Biochemist: An aspartate, lying on a strand beside hydrophobic side chains, is the most distinctive residue of this site on an ASCH domain-containing protein from Vibrio.

The target sequence is: MAQFDYKKITKKTKKLIRAAGAQFTVERNGRKRRGYMVMDGVEKGWRDDHLTETETATCICDIEVLQGDVLSFTKLRVEYRVVDSSPEQPNGEPIYWNVSISR

The starting minibinder, 76 residues long, is: SLKGLSKKEKEEALEMMRLMKEGIAEIMKMTKEGKTEKEIVKAVRKIFAGASDPNAFNKFMIYLVRLYRNHRELFQ

Structure prediction before any mutation:
């Protein structure tokens, strides 16, 4: 039951991202969506309100975001722009998104 | 000169490997106990709380999600 297995994998993966990630909002075409993102390389910069090691951060998130989207991280009081977003979809159904963000 | 930086990076890498080993062991234990993802993440944050690399937890969580995708048997 390959389709059944992917539903279980998707739920577990998204739950992990939601539990570990920073909450953000994104607005496109008047619709606001809430998501969670785990960000590598960002925590070093947040103390100074900057990305201190790179201009971009490698991330994963639980909802679809598109190149050019502006992500608002309320608790972190920052906004980042999506540079690139690629779904992880081994069976055509996205499990999570690999995302690059910048200032 | 980058001599001190290379040695320090080596020490951080060894620390990261140790913490990841502890994190994976805790995840396997808590998964078998039926703990929620929220409970598991809370425990993993504690394991990484003292890490020299402030990004260690996030790096591990990204690795974990990718590992789960490829090695589902670790979470059964």
């Amino acid at each position: 039951m390959a389709q059944f297995d992917y539903k279980k994998i998707t739920k577990k993966t998204k739950k992990l991202i939601r539990a570990a990630g920073a909450q953000f909002t994104v607005e496109r075409n008047g619709r606001k969506r809430r998501g969670y993102m785990v960000m590598d390389g960002v925590e070093k910069g947040w103390r100074d309100d900057h990305l201190t090691e790179t201009e971009t951060a490698t991330c994963i998130c639980d909802i679809e975001v598109l190149q050019g989207d502006v992500l608002s991280f309320t608790k972190l009081r920052v906004e980042y722009r999506v540079v690139d977003s690629s779904p992880e979809q081994p069976n055509g159904e996205p499990i999570y998104w690999n995302v690059s963000i910048s200032r | 000169s980058l001599k001190g930086l290379s040695k320090k990076e080596k020490e951080e890498a060894l620390e990261m490997m140790r913490l990841m080993k502890e994190g994976i062991a805790e995840i396997m234990k808590m998964t078998k106990e039926g703990k929620t993802e929220k409970e598991i993440v809370k425990a993993v944050r504690k394991i990484f709380a003292g890490a020299s690399d402030p990004n260690a937890f996030n790096k591990f969580m990204i690795y974990l999600v990718r590992l789960y995708r490829n090695h589902r048997e670790l979470f059964q």

How do the two meet?

Structural biologist: Every structure and every effect on binding I describe is computed rather than measured. The binder's helix 2 lies against the target helix carrying Lys12, Leu16 and Ala20, while helix 3 reaches the strands carrying Asp40, Ile60 and Tyr96. Each candidate is made from the best design so far, the incumbent, and compared with it.

Biochemist: What does K59L, in helix 3, do?

Structural biologist: Predicted affinity is far lower, so the start remains the incumbent. Leucine still rests against target Asp40 but offers no positive charge to complement it, which probably explains the drop. Binder Asn55 also loses its hydrogen bond to the backbone of target Val42.

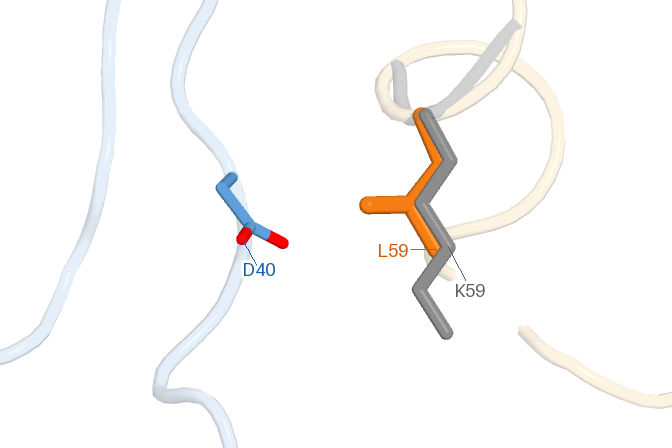
K59L beside target Asp40, with the old side chain gray, the new one orange and the target blue. Dashes in these pictures mark polar contacts in a single prediction; the text follows the consensus of the predictions, so the two can differ.

Biochemist: And K59R+Y68V, both in helix 3?

Structural biologist: This candidate has higher predicted affinity and becomes the incumbent. Arg59 forms a salt bridge with target Asp40 that lysine does not, while Val68 keeps tyrosine's contact with target Ile9 and gives up Lys12. Arginine's broad guanidinium group suits a carboxylate, though either edit could supply the gain.

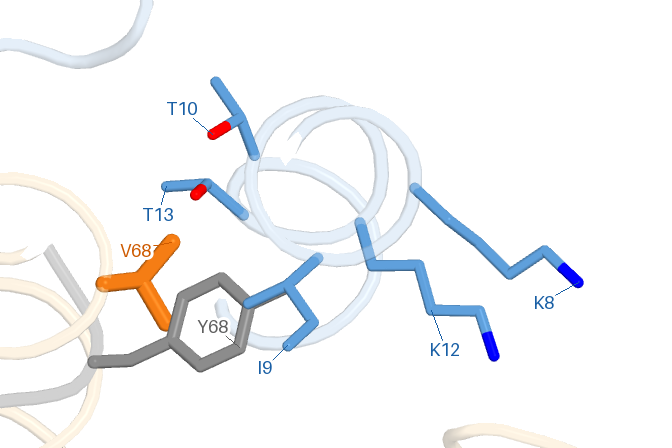
Y68V with target Ile9, Lys12 and Thr13.

Biochemist: What about R66F+F75R, in helix 3 and the loop after it?

Structural biologist: Predicted affinity is lower, and neither edit is kept. Arg66 donates a hydrogen bond to target Asn98, whereas phenylalanine cannot and only grazes Tyr96. Binder position 75 has no lasting target contact either way, so I suspect the missing bond.

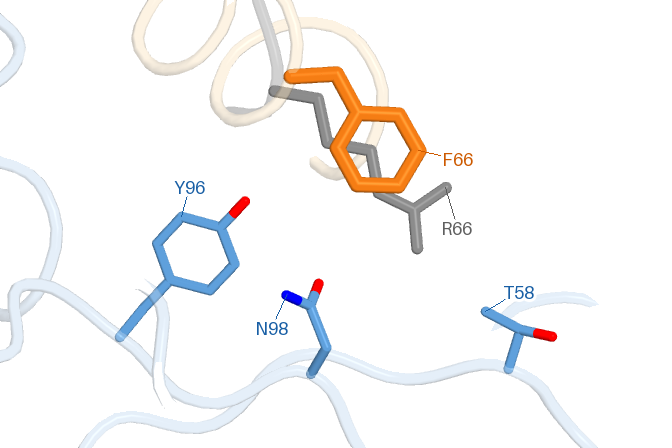
R66F with target Thr58, Tyr96 and Asn98.

Biochemist: How does R45V+H71Y fare, in helix 2 and that terminal loop?

Structural biologist: It is far lower in predicted affinity, with no reliable placement on the target. In the incumbent, Arg45 hydrogen-bonds to the backbone of target Ala20, and His71 has no consistent partner. A valine side chain cannot make that bond, which is a plausible cause.

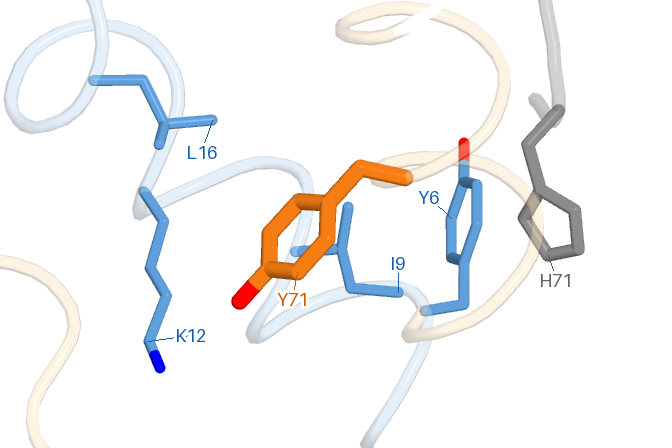
H71Y overlaid on the incumbent's pose, near target Tyr6, Ile9 and Lys12.

Biochemist: And E37H+H71I, in those same two regions?

Structural biologist: Predicted affinity comes out far lower. Binder Glu37 pairs with target Lys12 and lies against Lys15 and Leu16. Histidine, usually neutral, keeps the latter contacts but loses the salt bridge. Ile71 finds no steady hold on the target, although it may still share the blame.

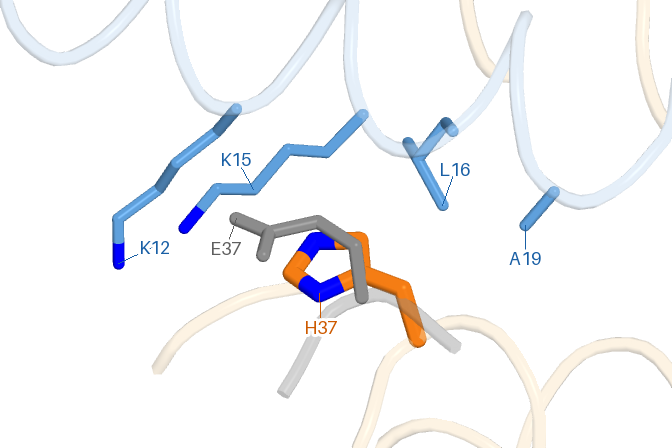
E37H with target Lys12, Lys15 and Leu16.

Biochemist: What happens with E37W alone?

Structural biologist: It gives far lower predicted affinity. Tryptophan touches target Lys15 and Leu16 and even hydrogen-bonds to the backbone of Lys12, but the salt bridge is gone. Since this edit stands alone, I infer that beside these lysines a negative charge is worth more than a large ring.

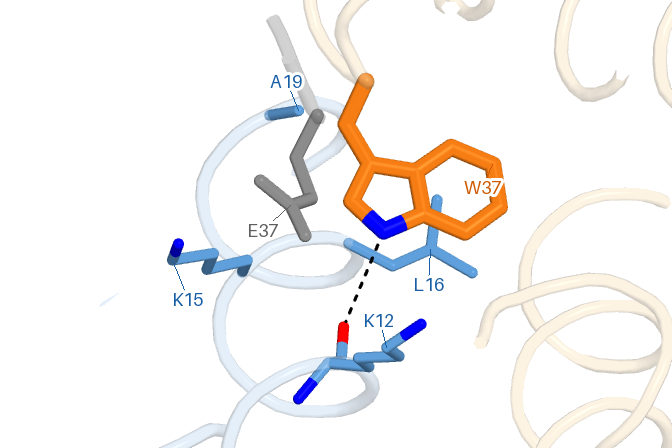
E37W with target Lys12, Lys15 and Leu16.

Biochemist: What about R69V, late in helix 3?

Structural biologist: Predicted affinity is higher, and Val69 joins Arg59 and Val68 in the incumbent. Arg69 has a salt bridge to target Glu88 and touches Ile95. Valine surrenders the bridge and settles against Ile95 and Tyr96, while binder Arg72 gains contact with target Ile9. Compact hydrophobic packing apparently serves this spot better than a charge pair.

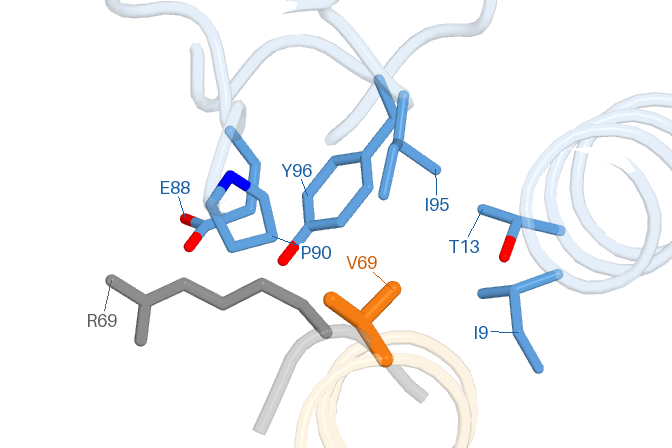
R69V with target Glu88, Ile95 and Tyr96.

Biochemist: How does N55I+V65F do, both in helix 3?

Structural biologist: Its predicted affinity is far lower. Ile55 touches target Gly41 but lacks asparagine's hydrogen bond to the Val42 backbone. Phe65 keeps valine's contacts with target Leu16, Ile60 and Tyr96 and adds Thr13, Ile17 and Val38, yet binder Met61 and Leu64 come away from target Leu16. The ring may wedge its neighbours off the surface.

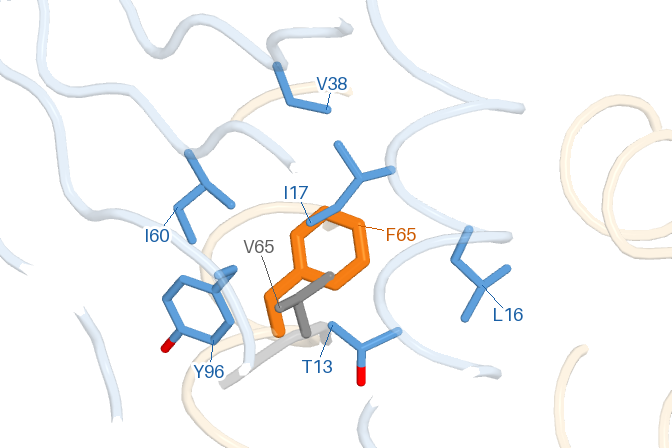
V65F among target Thr13, Leu16, Ile17, Val38, Ile60 and Tyr96.

Biochemist: And R59E?

Structural biologist: The charge reversal leaves predicted affinity far lower. Where arginine forms a salt bridge with target Asp40, glutamate puts one negative charge beside another. Repulsion is the natural reading, and it fits the idea that leucine suffers here from lacking a positive charge.

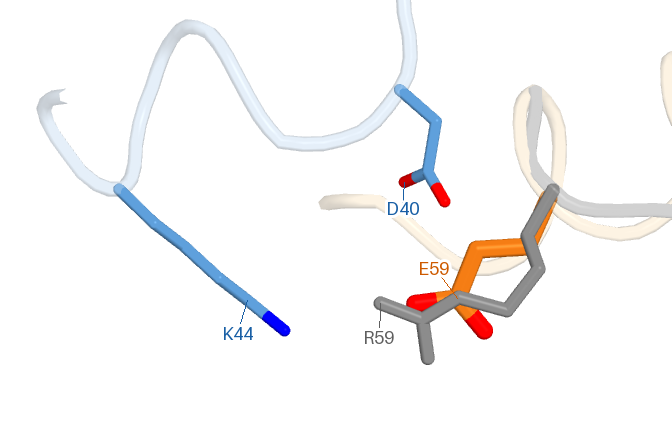
R59E with target Asp40 and Lys44.

Biochemist: What does N58F do, one position earlier?

Structural biologist: Predicted affinity is far lower, and the binder shifts on the target. Asn58 fits against target Val38 and Met39 and hydrogen-bonds to the Met39 backbone, whereas phenylalanine ends up at Leu16. The small amide probably helps fix the binder's position along that strand.

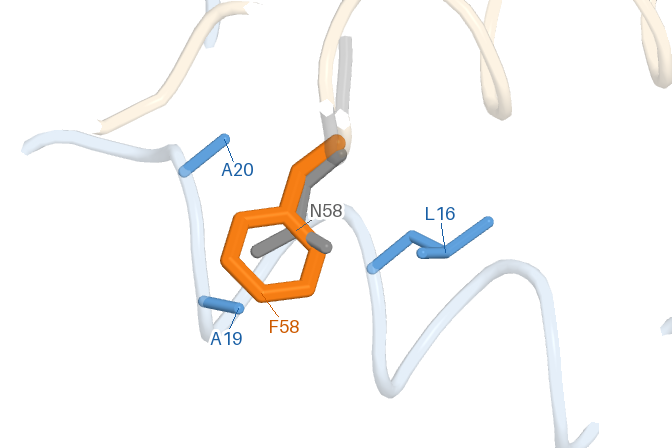
N58F near target Leu16, Ala19 and Ala20, with the old binder overlaid on the new pose.

Biochemist: What about N55Q+M61W, also in helix 3?

Structural biologist: The pair has far lower predicted affinity and no trustworthy bound structure. In the incumbent, Asn55 bonds to the backbone of target Val42, and Met61 lies on target Leu16 and Ala20. A longer amide could miss its partner, or a rigid indole could crowd the helix, but there are no new contacts to tell us.

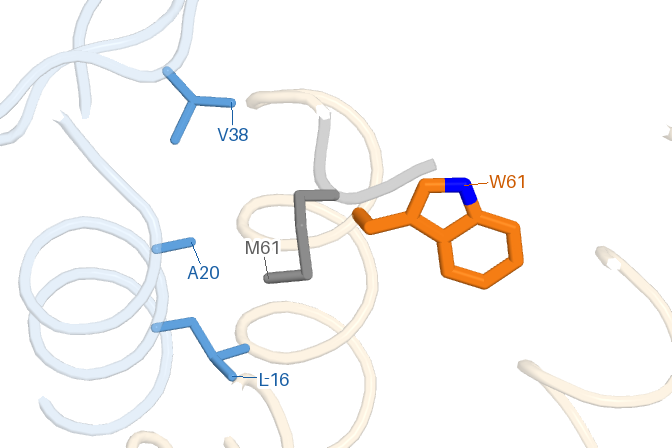
M61W overlaid on the incumbent's pose, with target Leu16, Ala20 and Val38.

Biochemist: And R59K+V65T?

Structural biologist: Far lower predicted affinity results. Lysine still touches target Asp40, but without the salt bridge. Threonine keeps target Ile60 and Tyr96 and trades Leu16 for Ile17, bringing a hydroxyl into hydrophobic surroundings. Both edits could carry a cost.

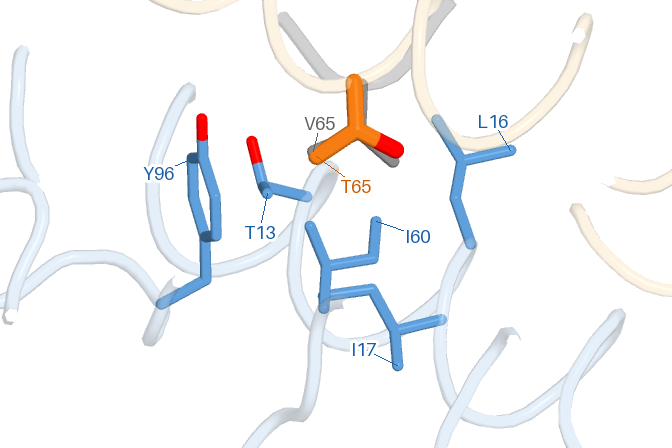
V65T with target Leu16, Ile17, Ile60 and Tyr96.

Biochemist: How does E37L+F75E compare?

Structural biologist: It is lower in predicted affinity. Leu37 lies against target Lys15, Leu16 and Ala19 but cannot pair with Lys12. Phe75 only brushes that lysine, and Glu75 makes no stable contact. Binder Asn55 gains a hydrogen bond to the backbone of target Glu43, seemingly too little to compensate.

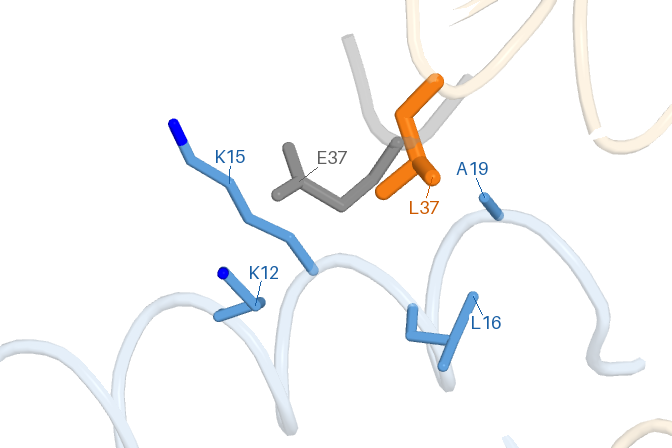
E37L with target Lys12, Lys15, Leu16 and Ala19.

Biochemist: What happens with N58Q+R59P?

Structural biologist: Predicted affinity is far lower, and the binder's position becomes uncertain. These edits replace the residues that hold the target's Met39 backbone and Asp40 side chain. Proline also lacks the backbone hydrogen used in helical bonding, so it may distort helix 3.

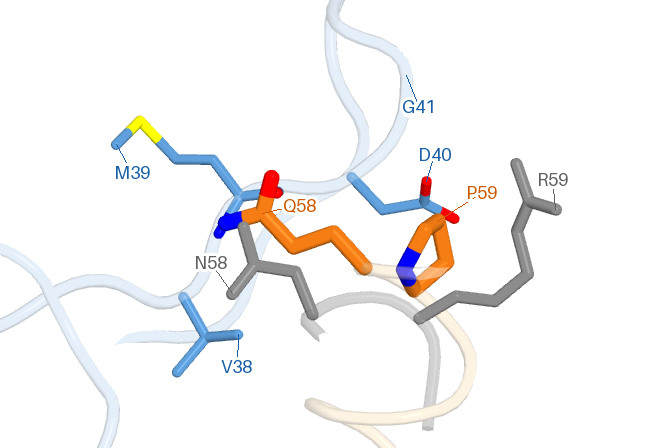
N58Q+R59P overlaid on the incumbent's pose, with target Val38, Met39 and Asp40.

Biochemist: And P54A+R59H, which includes the loop before helix 3?

Structural biologist: Here predicted affinity is lower. Histidine hydrogen-bonds to target Asp40, probably an incomplete substitute for arginine's salt bridge. Ala54 loses proline's contact with target Lys44 and scarcely reaches Glu43, so the loop may contribute too.

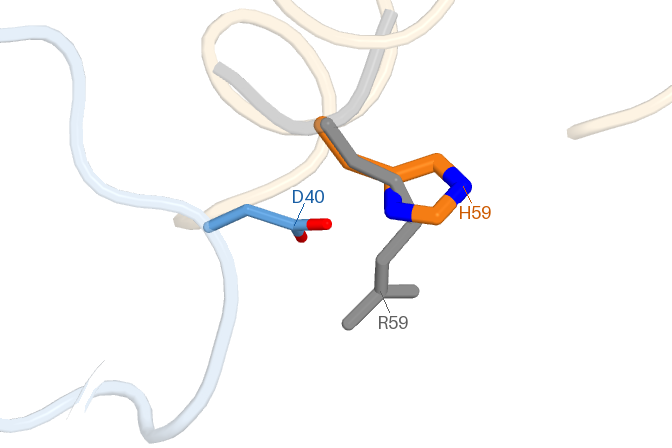
R59H beside target Asp40.

Biochemist: What about I62E, in the middle of helix 3?

Structural biologist: That makes predicted affinity far lower, with no dependable docking. Ile62 sits on target Val38, Asp40 and Ile60. Glutamate there would bury a charge against hydrophobic side chains and next to another acid, both likely to be costly.

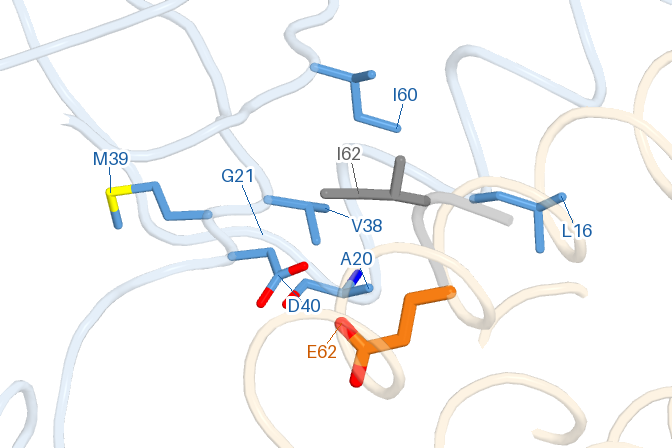
I62E overlaid on the incumbent's pose, with target Val38, Asp40 and Ile60.

Biochemist: How does V65W fare?

Structural biologist: Its predicted affinity is far lower than the incumbent's. Tryptophan keeps target Leu16 and Tyr96 and reaches Thr13, but loses Ile60. Although other contacts appear, binder Met61, Leu64 and Val68 part from target Ala20, Leu16 and Ile9, respectively. As with phenylalanine, bulk here seems to disturb the surrounding fit.

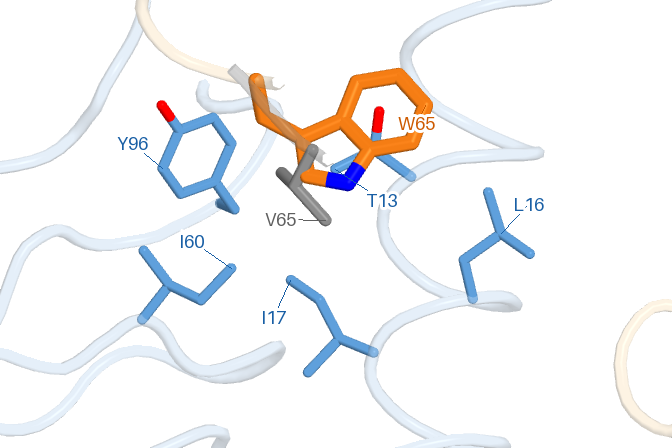
V65W with target Thr13, Leu16, Ile60 and Tyr96.

Biochemist: And L64F+R72P, in helix 3 and the terminal loop?

Structural biologist: Predicted affinity is higher, so both edits enter the incumbent. Phe64 rests on target Leu16 as leucine does, and Pro72 keeps arginine's contact with target Ile9 while adding Phe4. Binder Thr31 gains a hydrogen bond to target Lys12, and binder Val69 reaches target Thr13 and Pro90, though binder Val68 leaves target Ile9. Better nonpolar packing may explain the gain, but I cannot divide it between the edits.

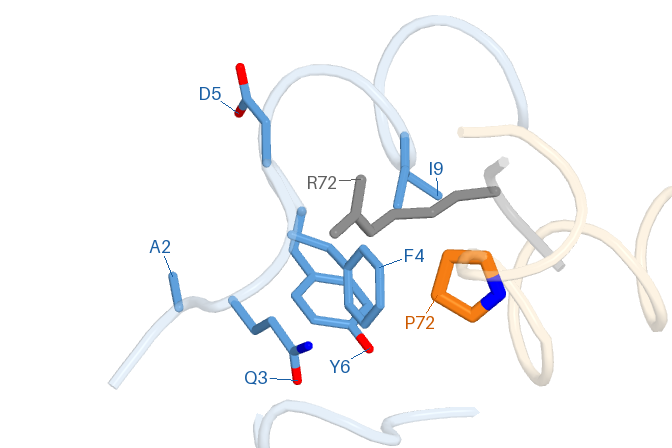
R72P with target Phe4, Tyr6 and Ile9.

Biochemist: What about E37Y+V41M, both in helix 2?

Structural biologist: This candidate has lower predicted affinity, and the incumbent stays. Tyr37 retains target Lys15 but loses Leu16 and the Lys12 salt bridge, and binder Thr31 loses its bond to that lysine. Met41 covers target Ala19 and Ala20 just as valine does, making position 37 the likelier cause.

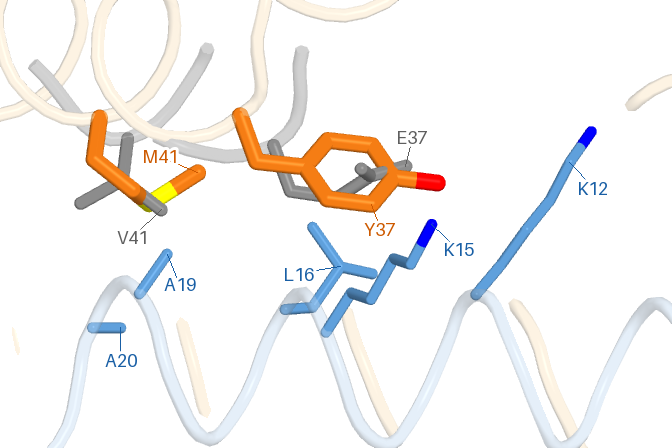
E37Y+V41M with target Lys12, Lys15, Leu16, Ala19 and Ala20.

Biochemist: Which design is best overall?

Structural biologist: The one carrying K59R+L64F+Y68V+R69V+R72P. Its predicted affinity is far higher than the start's, and its interface is modelled with confidence.

Its sequence is: SLKGLSKKEKEEALEMMRLMKEGIAEIMKMTKEGKTEKEIVKAVRKIFAGASDPNAFNRFMIYFVRLVVNHPELFQ

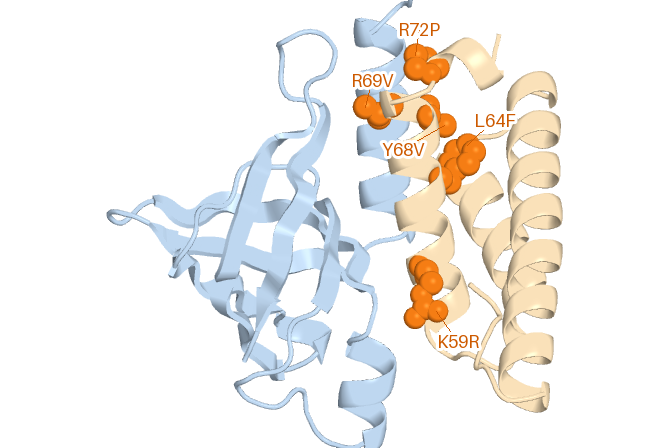
The final complex, with the target pale blue, the binder pale orange and side chains that differ from the start as orange spheres.

Biochemist: So what does this target want from a binder?

Structural biologist: The predictions favor a closely fitted hydrophobic face on helix 3. That means binder Ile62 against target Val38 and Ile60, compact valines at binder positions 65 and 69 around target Tyr96, and binder Met61 on target Leu16 and Ala20. Binder Phe64 and Pro72, favored as a pair, cover target Leu16, Phe4 and Ile9.

Around that face, they favor matched polar partners: binder Arg59 for target Asp40, binder Glu37 for target Lys12, and binder Asn58 for the target's Met39 backbone. The hydrogen bonds from binder Arg45, Asn55 and Arg66 also look worth keeping, though that evidence comes from paired edits.

In the binder, they argue against an acid at 59 or 62, losing the charge at 37 or 59, and large rings at 58 or 65. Less certainly, they also disfavor a hydroxyl at 65, tryptophan at 61 and proline within helix 3.